# Mutations at the interface of a minibinder and a DUF669 domain-containing protein

The target is a DUF669 domain-containing protein from Gemella.

Target sequence: MAIDFSKYDREVDLEGLKEDTQKAIENGGEFEEVPPGTYEVAISELELTMSKSDKPMVKIWYTILSGDYENNKIFQYQLVDKGQKLAIIKPLLEKLSDGEIEVSFESFAQYANLIDEIKEFAEENSLEYSLEYGENKKGFKTYKILEVFEG

Starting binder sequence: GSEEDARQFIALLNNDEALDIVERSIENRLPSEEIVRLLREKFPYVPESVLRYFANAYGSQLQDEEEEELEQQ

A model of the two together, with the target as the first chain:
Amino acid sequence: MAIDFSKYDREVDLEGLKEDTQKAIENGGEFEEVPPGTYEVAISELELTMSKSDKPMVKIWYTILSGDYENNKIFQYQLVDKGQKLAIIKPLLEKLSDGEIEVSFESFAQYANLIDEIKEFAEENSLEYSLEYGENKKGFKTYKILEVFEG
Amino acid sequence: GSEEDARQFIALLNNDEALDIVERSIENRLPSEEIVRLLREKFPYVPESVLRYFANAYGSQLQDEEEEELEQQ
Repeated sequence: MAIDFSKYDREVDLEGLKEDTQKAIENGGEFEEVPPGTYEVAISELELTMSKSDKPMVKIWYTILSGDYENNKIFQYQLVDKGQKLAIIKPLLEKLSDGEIEVSFESFAQYANLIDEIKEFAEENSLEYSLEYGENKKGFKTYKILEVFEG
Repeated sequence: GSEEDARQFIALLNNDEALDIVERSIENRLPSEEIVRLLREKFPYVPESVLRYFANAYGSQLQDEEEEELEQQ
């Protein structure tokens, strides 16, 4: 049984952005750009999806839990269309389950289910993270999980 | 306030010209400050903070780090 990624006929997740924006307002969140820094976060979105260029991409959205930017979002998208990129995101995904779920790639169908499993694990265990959110010399955002906590 | 800002953000997500500005800018590898400048030219009534948040949220879905690295080789 093949996963039908061709059902993804949109290039970006506009509806997800609209829904998360509405939730932020209902929770009294501020609507500001998050500067580089270290933040206490939880995962609000984690899934395998398609980029604008029809390449497989891991989507991770973090919600800031405290401080001046409480309830704001940090957005991470990582292409996984090549083995090098799969290897790059693997330790981050494993940290998202506190090392309890080994991340392997056998097929995109299997990988999508694995990512969903990580999200379920993080939600069931109320995992929270210390996220280092930075910027490289080219102005692109960087993301590093420093610590994992149970909430 | 923040409710009005959220409505303006959602309006940008429904605005083809706003989406196109960010898409073309990412394709042309413009830095974030230039993207915000272009958005301000077209949407001067929208607070800059909302435009920055829009450019960051939508633009992050469009970036391709592999293409950026290849072009620098």

All structures and binding outcomes described here are computed predictions, not measurements.

## Helix 1 and the hydrophobic contacts of helices 3 and 4

Round 1 makes the mutations L13->M in binder helix 1 and Q72->T in the C-terminal tail. The starting design has no reliably modelled position on the target, so neither old residue has an assignable partner. Taken as a whole, the variant is predicted to bind less tightly than the start, which remains the incumbent. It too lacks a settled position, leaving no contacts to explain the result.

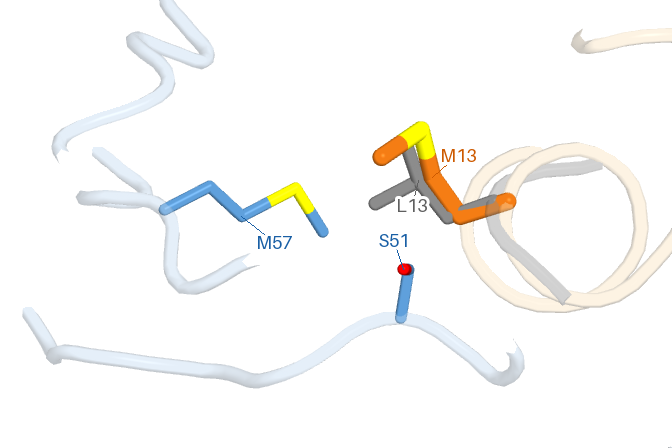
L13->M near target S51 and M57, with the old binder overlaid on the new pose, the old side chain gray, the new one orange and target residues blue. The close-ups each come from a single predicted structure, whose polar contacts are dashed; the description keeps to bonds found in a majority of the models.

Round 2 makes S32->L in helix 3 and A57->I in helix 4, replacing small residues without defined contacts. The prediction is a far better binder, which becomes the incumbent. L32 rests on target G139 and F140 and forms a main-chain hydrogen bond with the backbone of target K138, while I57 meets target L17 and Y77. The larger nonpolar side chains plausibly anchor the binder on two hydrophobic patches, though their contributions cannot be separated.

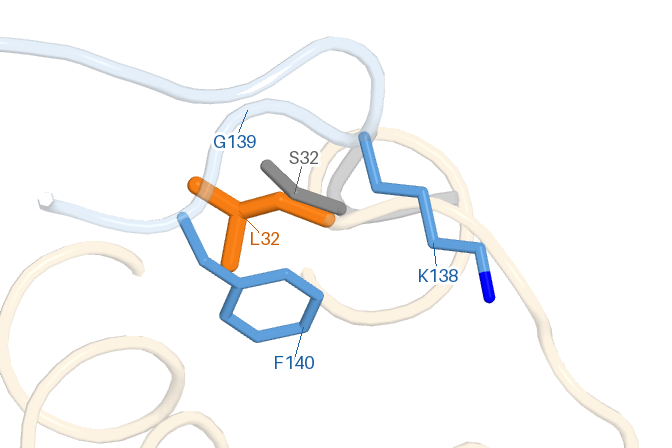
S32->L beside target K138, G139 and F140, with the old binder overlaid on the new pose.

## The surface around target R10 and V12

Round 3 combines E23->N in helix 2, A55->L and Q61->K in helix 4, and E67->K in the tail. In the incumbent, E23 forms a salt bridge with target R10, A55 grazes target F140, Q61 lies against target V12 and Y77, and E67 hydrogen-bonds to the backbone of target K137. The variant's modelled grip is far looser than before, and it is discarded. No dependable pose remains. Losing the salt bridge and placing a charge against nonpolar side chains are both possible causes.

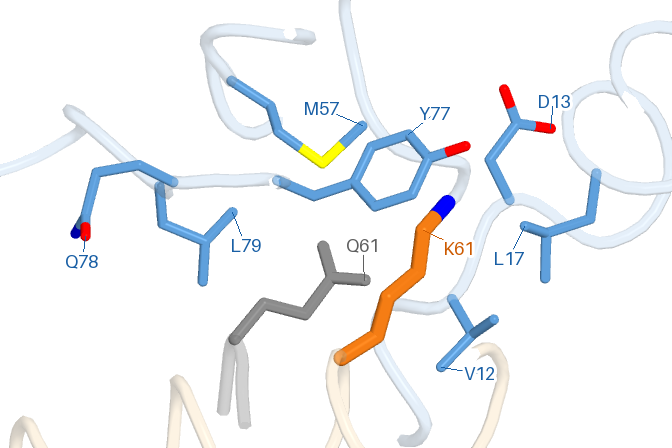
Q61->K among target V12, L17, M57, Y77 and L79.

Round 4 makes E23->K, reversing the charge that faces target R10, and L62->M at a helix 4 contact with target V12. By prediction, this variant may well bind less tightly than the incumbent, which stays. M62 keeps its contact, but K23 has no lasting partner, the binder shifts, and its D16, L19 and D20 all lose target R10. Repulsion between lysine and arginine is a likely reason, and a new salt bridge from binder R52 to target E33 apparently does not compensate.

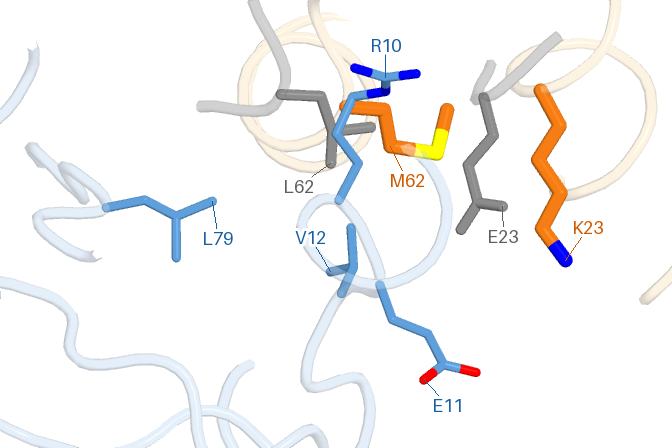
L62->M and E23->K near target R10, E11, V12 and L79.

## The edges at target K138 and F31

Round 5 makes L32->I at the contact with target K138, G139 and F140, and E71->I at a tail position with no stable partner. The prediction is essentially no change in binding, and the incumbent stays. I32 reproduces the leucine's contacts and I71 remains free, suggesting that either branched side chain suits position 32.

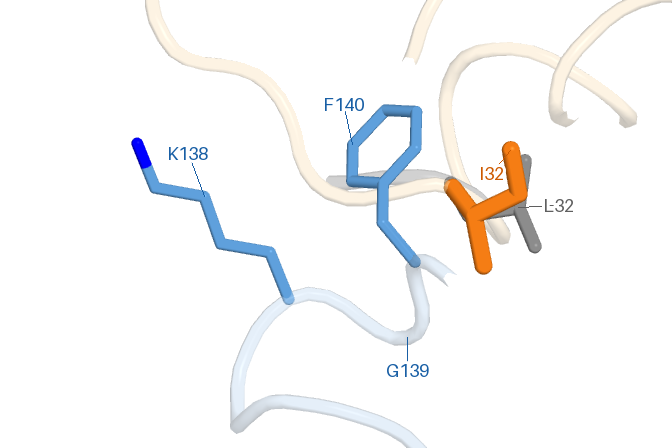
L32->I beside target K138, G139 and F140.

Round 6 makes P31->K, where the loop proline leans on target K138, and E71->T in the unengaged part of the tail. The computed grip is tighter than before, and both mutations are kept. K31 still lies against target K138, T71 brushes target K137, and binder S2 gains contact with target E30. These small changes do not clearly explain the gain, though removing proline may let the loop settle more easily.

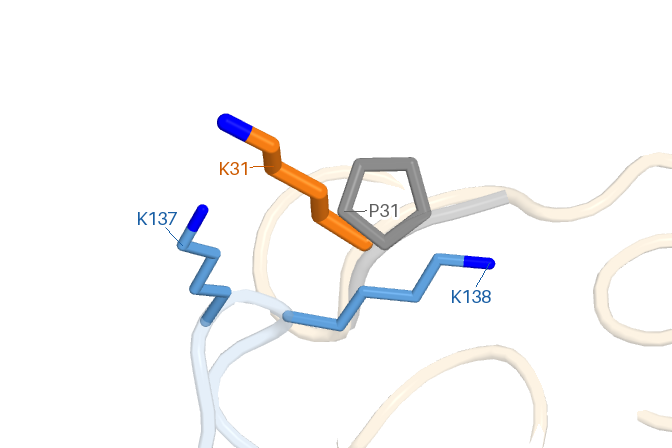
P31->K near target K137 and K138.

Round 7 makes R29->G at a loop residue that skims target K138, and Y53->M in helix 4, where the tyrosine sits on target F31. Together they are expected to give tighter binding, and the variant becomes the incumbent. G29 remains marginal, while M53 spans target F31, E32 and E33. Binder S49 and R52 also reach target E33, and helix 1 loses some contacts while I10 gains target Q22. Flexible methionine may follow this target loop better than a rigid ring, although the glycine could also contribute.

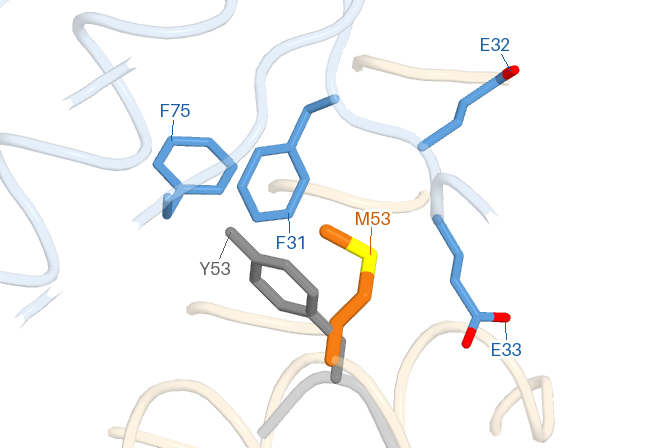
Y53->M beside target F31, E32, E33 and F75.

Round 8 combines E23->K, M53->Y, E65->I and Q72->Y. Beforehand, E23 pairs with target R10, M53 covers target F31 to E33, E65 in helix 4 has no regular partner, and Q72 touches target N136. The prediction is a far worse binder, and nothing is kept. Y53 meets target F31 and F75, I65 grazes target K85, and K23 and Y72 hold no contacts. The binder shifts and helix 2 loses target R10 as in round 4, which makes the shared charge reversal a suspect without isolating it.

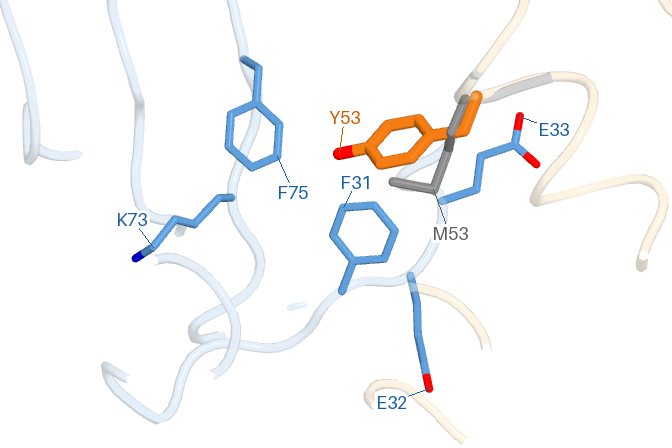
M53->Y near target F31, E32, E33, K73 and F75.

Round 9 makes S2->T, L32->K, M53->F and I57->M. S2 in helix 1 hydrogen-bonds to target E30 and the backbone of target F31. L32 holds target K138 to F140, M53 covers target F31 to E33, and I57 contacts target L17, F75 and Y77. The predicted grip is far looser, and the incumbent stands. The variant cannot be placed with confidence. Lysine probably suits the nonpolar site by target F140 poorly, but any of the four mutations may contribute.

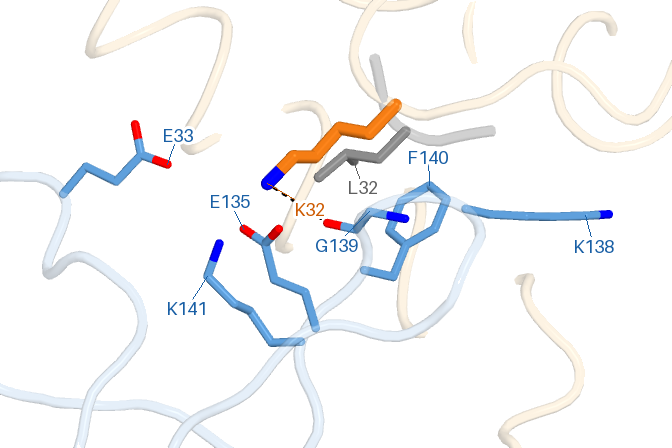
L32->K among target E33, E135, K138, G139, F140 and K141.

## Helix 4 and the target strand from Y77 to L79

Round 10 makes Y58->M, where the helix 4 tyrosine covers target V12 and L14, and E66->H at a tail residue just within reach of target K85. The pair is predicted to bind less tightly than the incumbent and is dropped. M58 keeps the same partners, H66 skims target I88, and binder L70 loses target Q84. Methionine may cover this patch less fully than the ring, or the acid near target K85 may be missed.

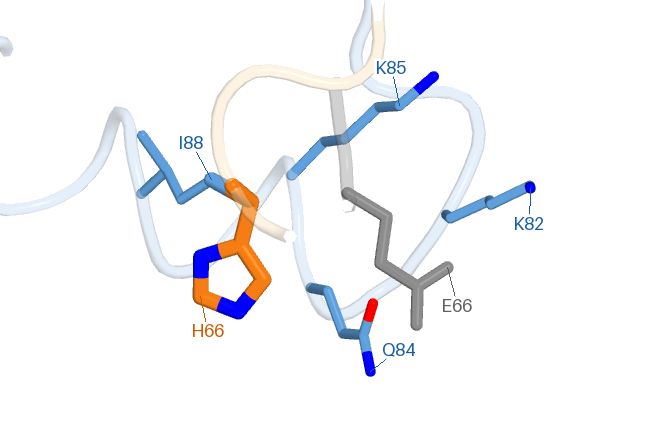
E66->H near target K82, Q84, K85 and I88.

Round 11 makes I57->L at the contact with target L17, F75 and Y77, and D64->Q at a helix 4 position with no persistent partner. The prediction is a better binder, and both mutations carry forward. L57 keeps target F75 and Y77 but loses L17. Q64 hydrogen-bonds to target Q78 and to the backbone of target Y77 and L79, and binder E65 gains a salt bridge with target K55. Glutamine is longer than aspartate and can both donate and accept hydrogen bonds, which probably suits this strand.

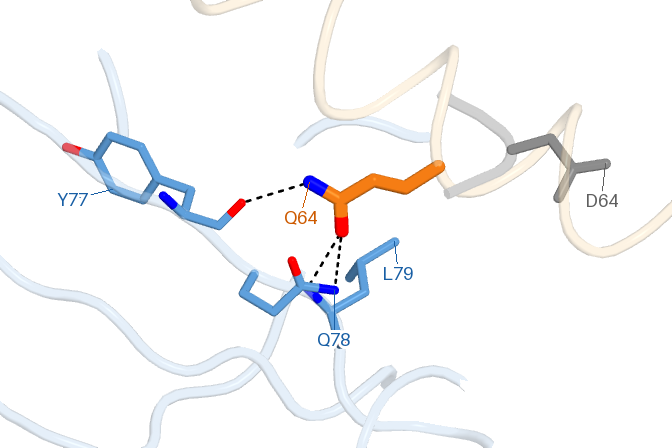
D64->Q beside target Y77, Q78 and L79.

Round 12 combines D5->N in helix 1 with S60->G, Q61->L and E65->D in helix 4. D5 lightly touches target F31 and E32, S60 grazes target F140, and Q61 rests on target V12 and Y77. E65 contacts target K55 and L79 but lies near the target acids E11 and D81. The modelled grip is tighter than before, and all four are kept.

N5 lies against target F31 and hydrogen-bonds to its backbone, while G60 stays marginal. L61 sits among target M57, Y77 and L79, and D65 forms salt bridges with target K55 and K85, though target D81 remains close. Binder L57 regains target L17, and Q63 bonds to target N136. A better nonpolar fit and less charge repulsion may both help.

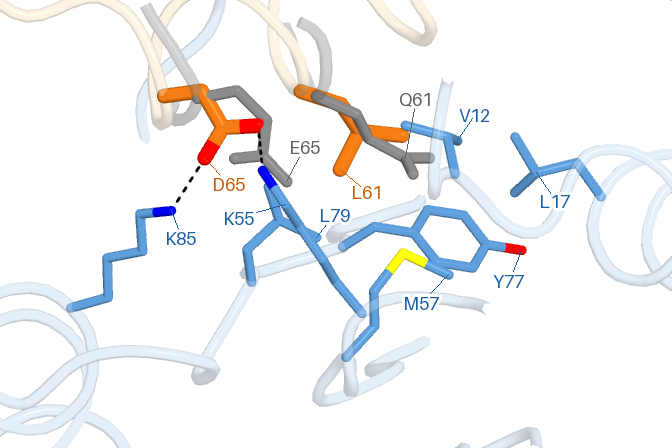
E65->D and Q61->L among target K55, M57, Y77, L79 and K85.

## Polar and nonpolar contacts across the helices

Round 13 makes D16->L, replacing a helix 2 acid paired with target R10, and M53->N at the contact with target F31 to E33. This variant is expected to bind less tightly than the incumbent and is set aside. L16 only brushes the arginine, and N53 disengages. Leucine cannot form the salt bridge, and asparagine is probably too short and polar to replace methionine.

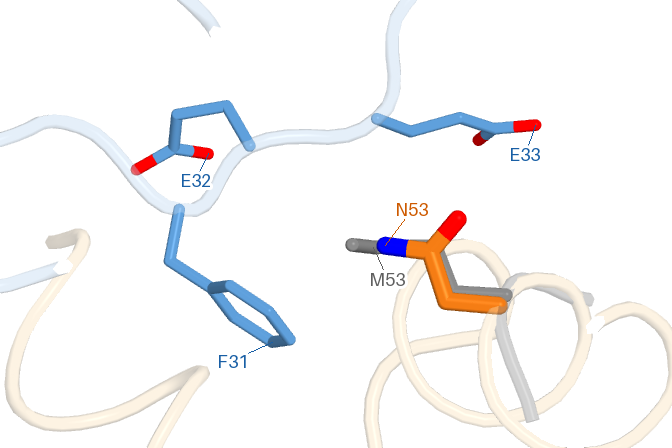
M53->N near target F31, E32 and E33.

Round 14 makes L19->I, where the helix 2 leucine touches target R10 and L14, and Q64->D at the hydrogen bonds to target Y77, Q78 and L79. The prediction is a worse binder, so the incumbent stays. I19 retains both partners, whereas D64 loses the strand, and binder L57, L61 and Q63 also shed contacts. This mirrors round 11 and supports a role for the glutamine amide.

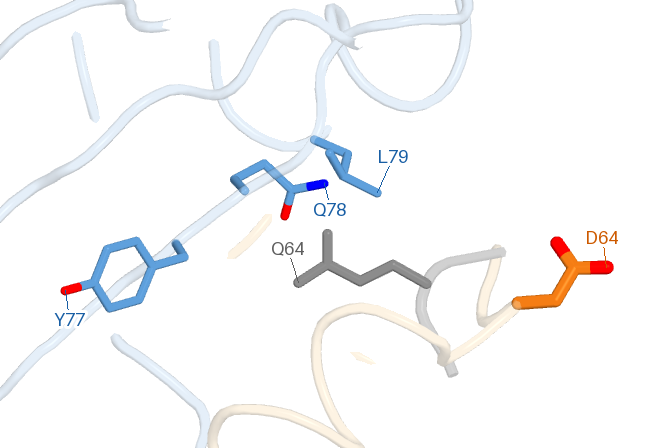
Q64->D beside target Y77, Q78 and L79.

Round 15 makes I10->K, at a helix 1 contact with target K18 and T21, and L19->A, at the contact with target R10 and L14. The computed grip is looser than before, and neither is kept. K10 retains target T21 and trades K18 for a hydrogen bond to target Q22, while A19 no longer reaches target L14. The lost nonpolar packing probably outweighs the new bond.

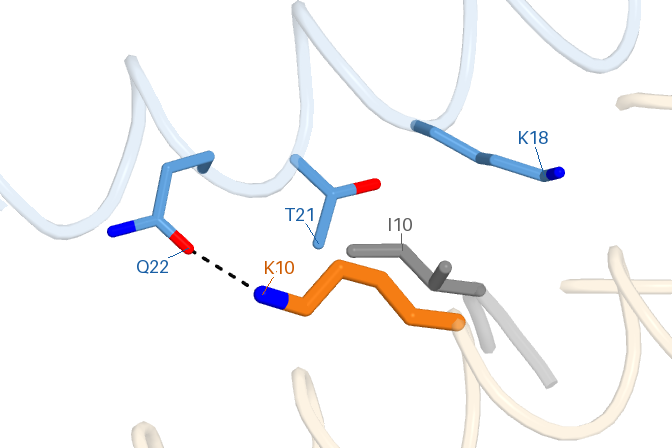
I10->K near target K18, T21 and Q22.

Round 16 combines K31->F, I35->Y, S49->H and Q64->T. K31 leans on target K138, I35 in helix 3 skims target F140, S49 in helix 4 meets target E33, and Q64 bonds to the target strand at Y77 to L79. The variant is predicted to bind far less tightly than the incumbent and is discarded. Binder F31 keeps its contact and Y35 settles against target F140, but H49 scarcely reaches target E33 and T64 leaves the strand. Binder I26, R52 and N56 lose packing too. Threonine, like aspartate, is probably too short at position 64, and the new rings may disturb their neighbours.

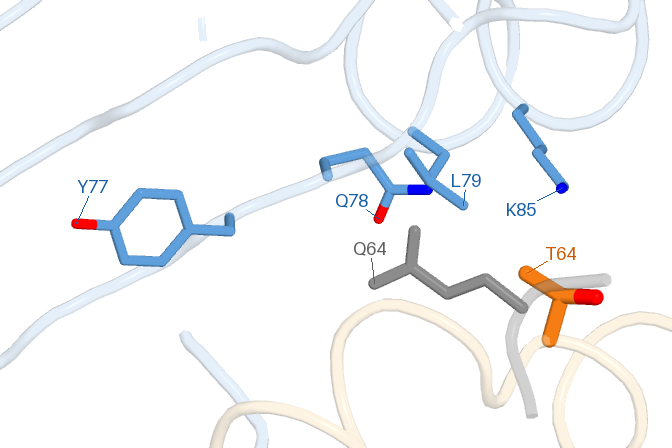
Q64->T near target Y77, Q78, L79 and K85.

## The whole interface

The best design is the incumbent from round 12, which has a confidently modelled interface and is predicted to bind far better than the start. It carries D5->N, R29->G, P31->K, S32->L, Y53->M, A57->L, S60->G, Q61->L, D64->Q, E65->D and E71->T.

Final binder sequence: GSEENARQFIALLNNDEALDIVERSIENGLKLEEIVRLLREKFPYVPESVLRMFANLYGGLLQQDEEEELTQQ

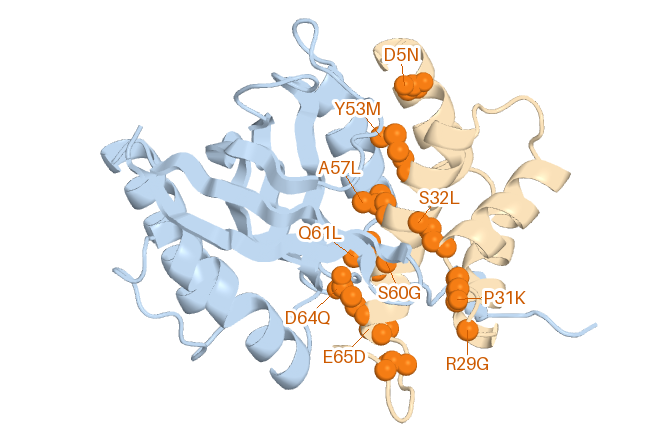
The final complex, with the target pale blue, the binder pale orange and side chains that differ from the start shown as orange spheres.

Because every round changes several residues, preferences at single positions are inferences. The predictions favor aliphatic anchors: leucine or isoleucine at binder position 32 against target G139 and F140, either at 57 against target L17 and Y77, and leucine at 61 against target M57, Y77 and L79. They also favor flexible methionine at 53 along target F31 to E33, and retaining binder I10, L19 and Y58 against the target surface from V12 to T21.

Among polar contacts, the predictions favor glutamine at 64 to reach the backbone of the target strand, acids at 16, 20 and 23 around target R10, and an acid at 65 near target K55 and K85. Neutral hydrogen-bonding residues at 2 and 5 appear to suit target E30 and F31. The predictions disfavor designs that put lysine at 10, 23, 32 or 61, remove the acids facing target R10, or shorten the side chains at 19, 53 or 64.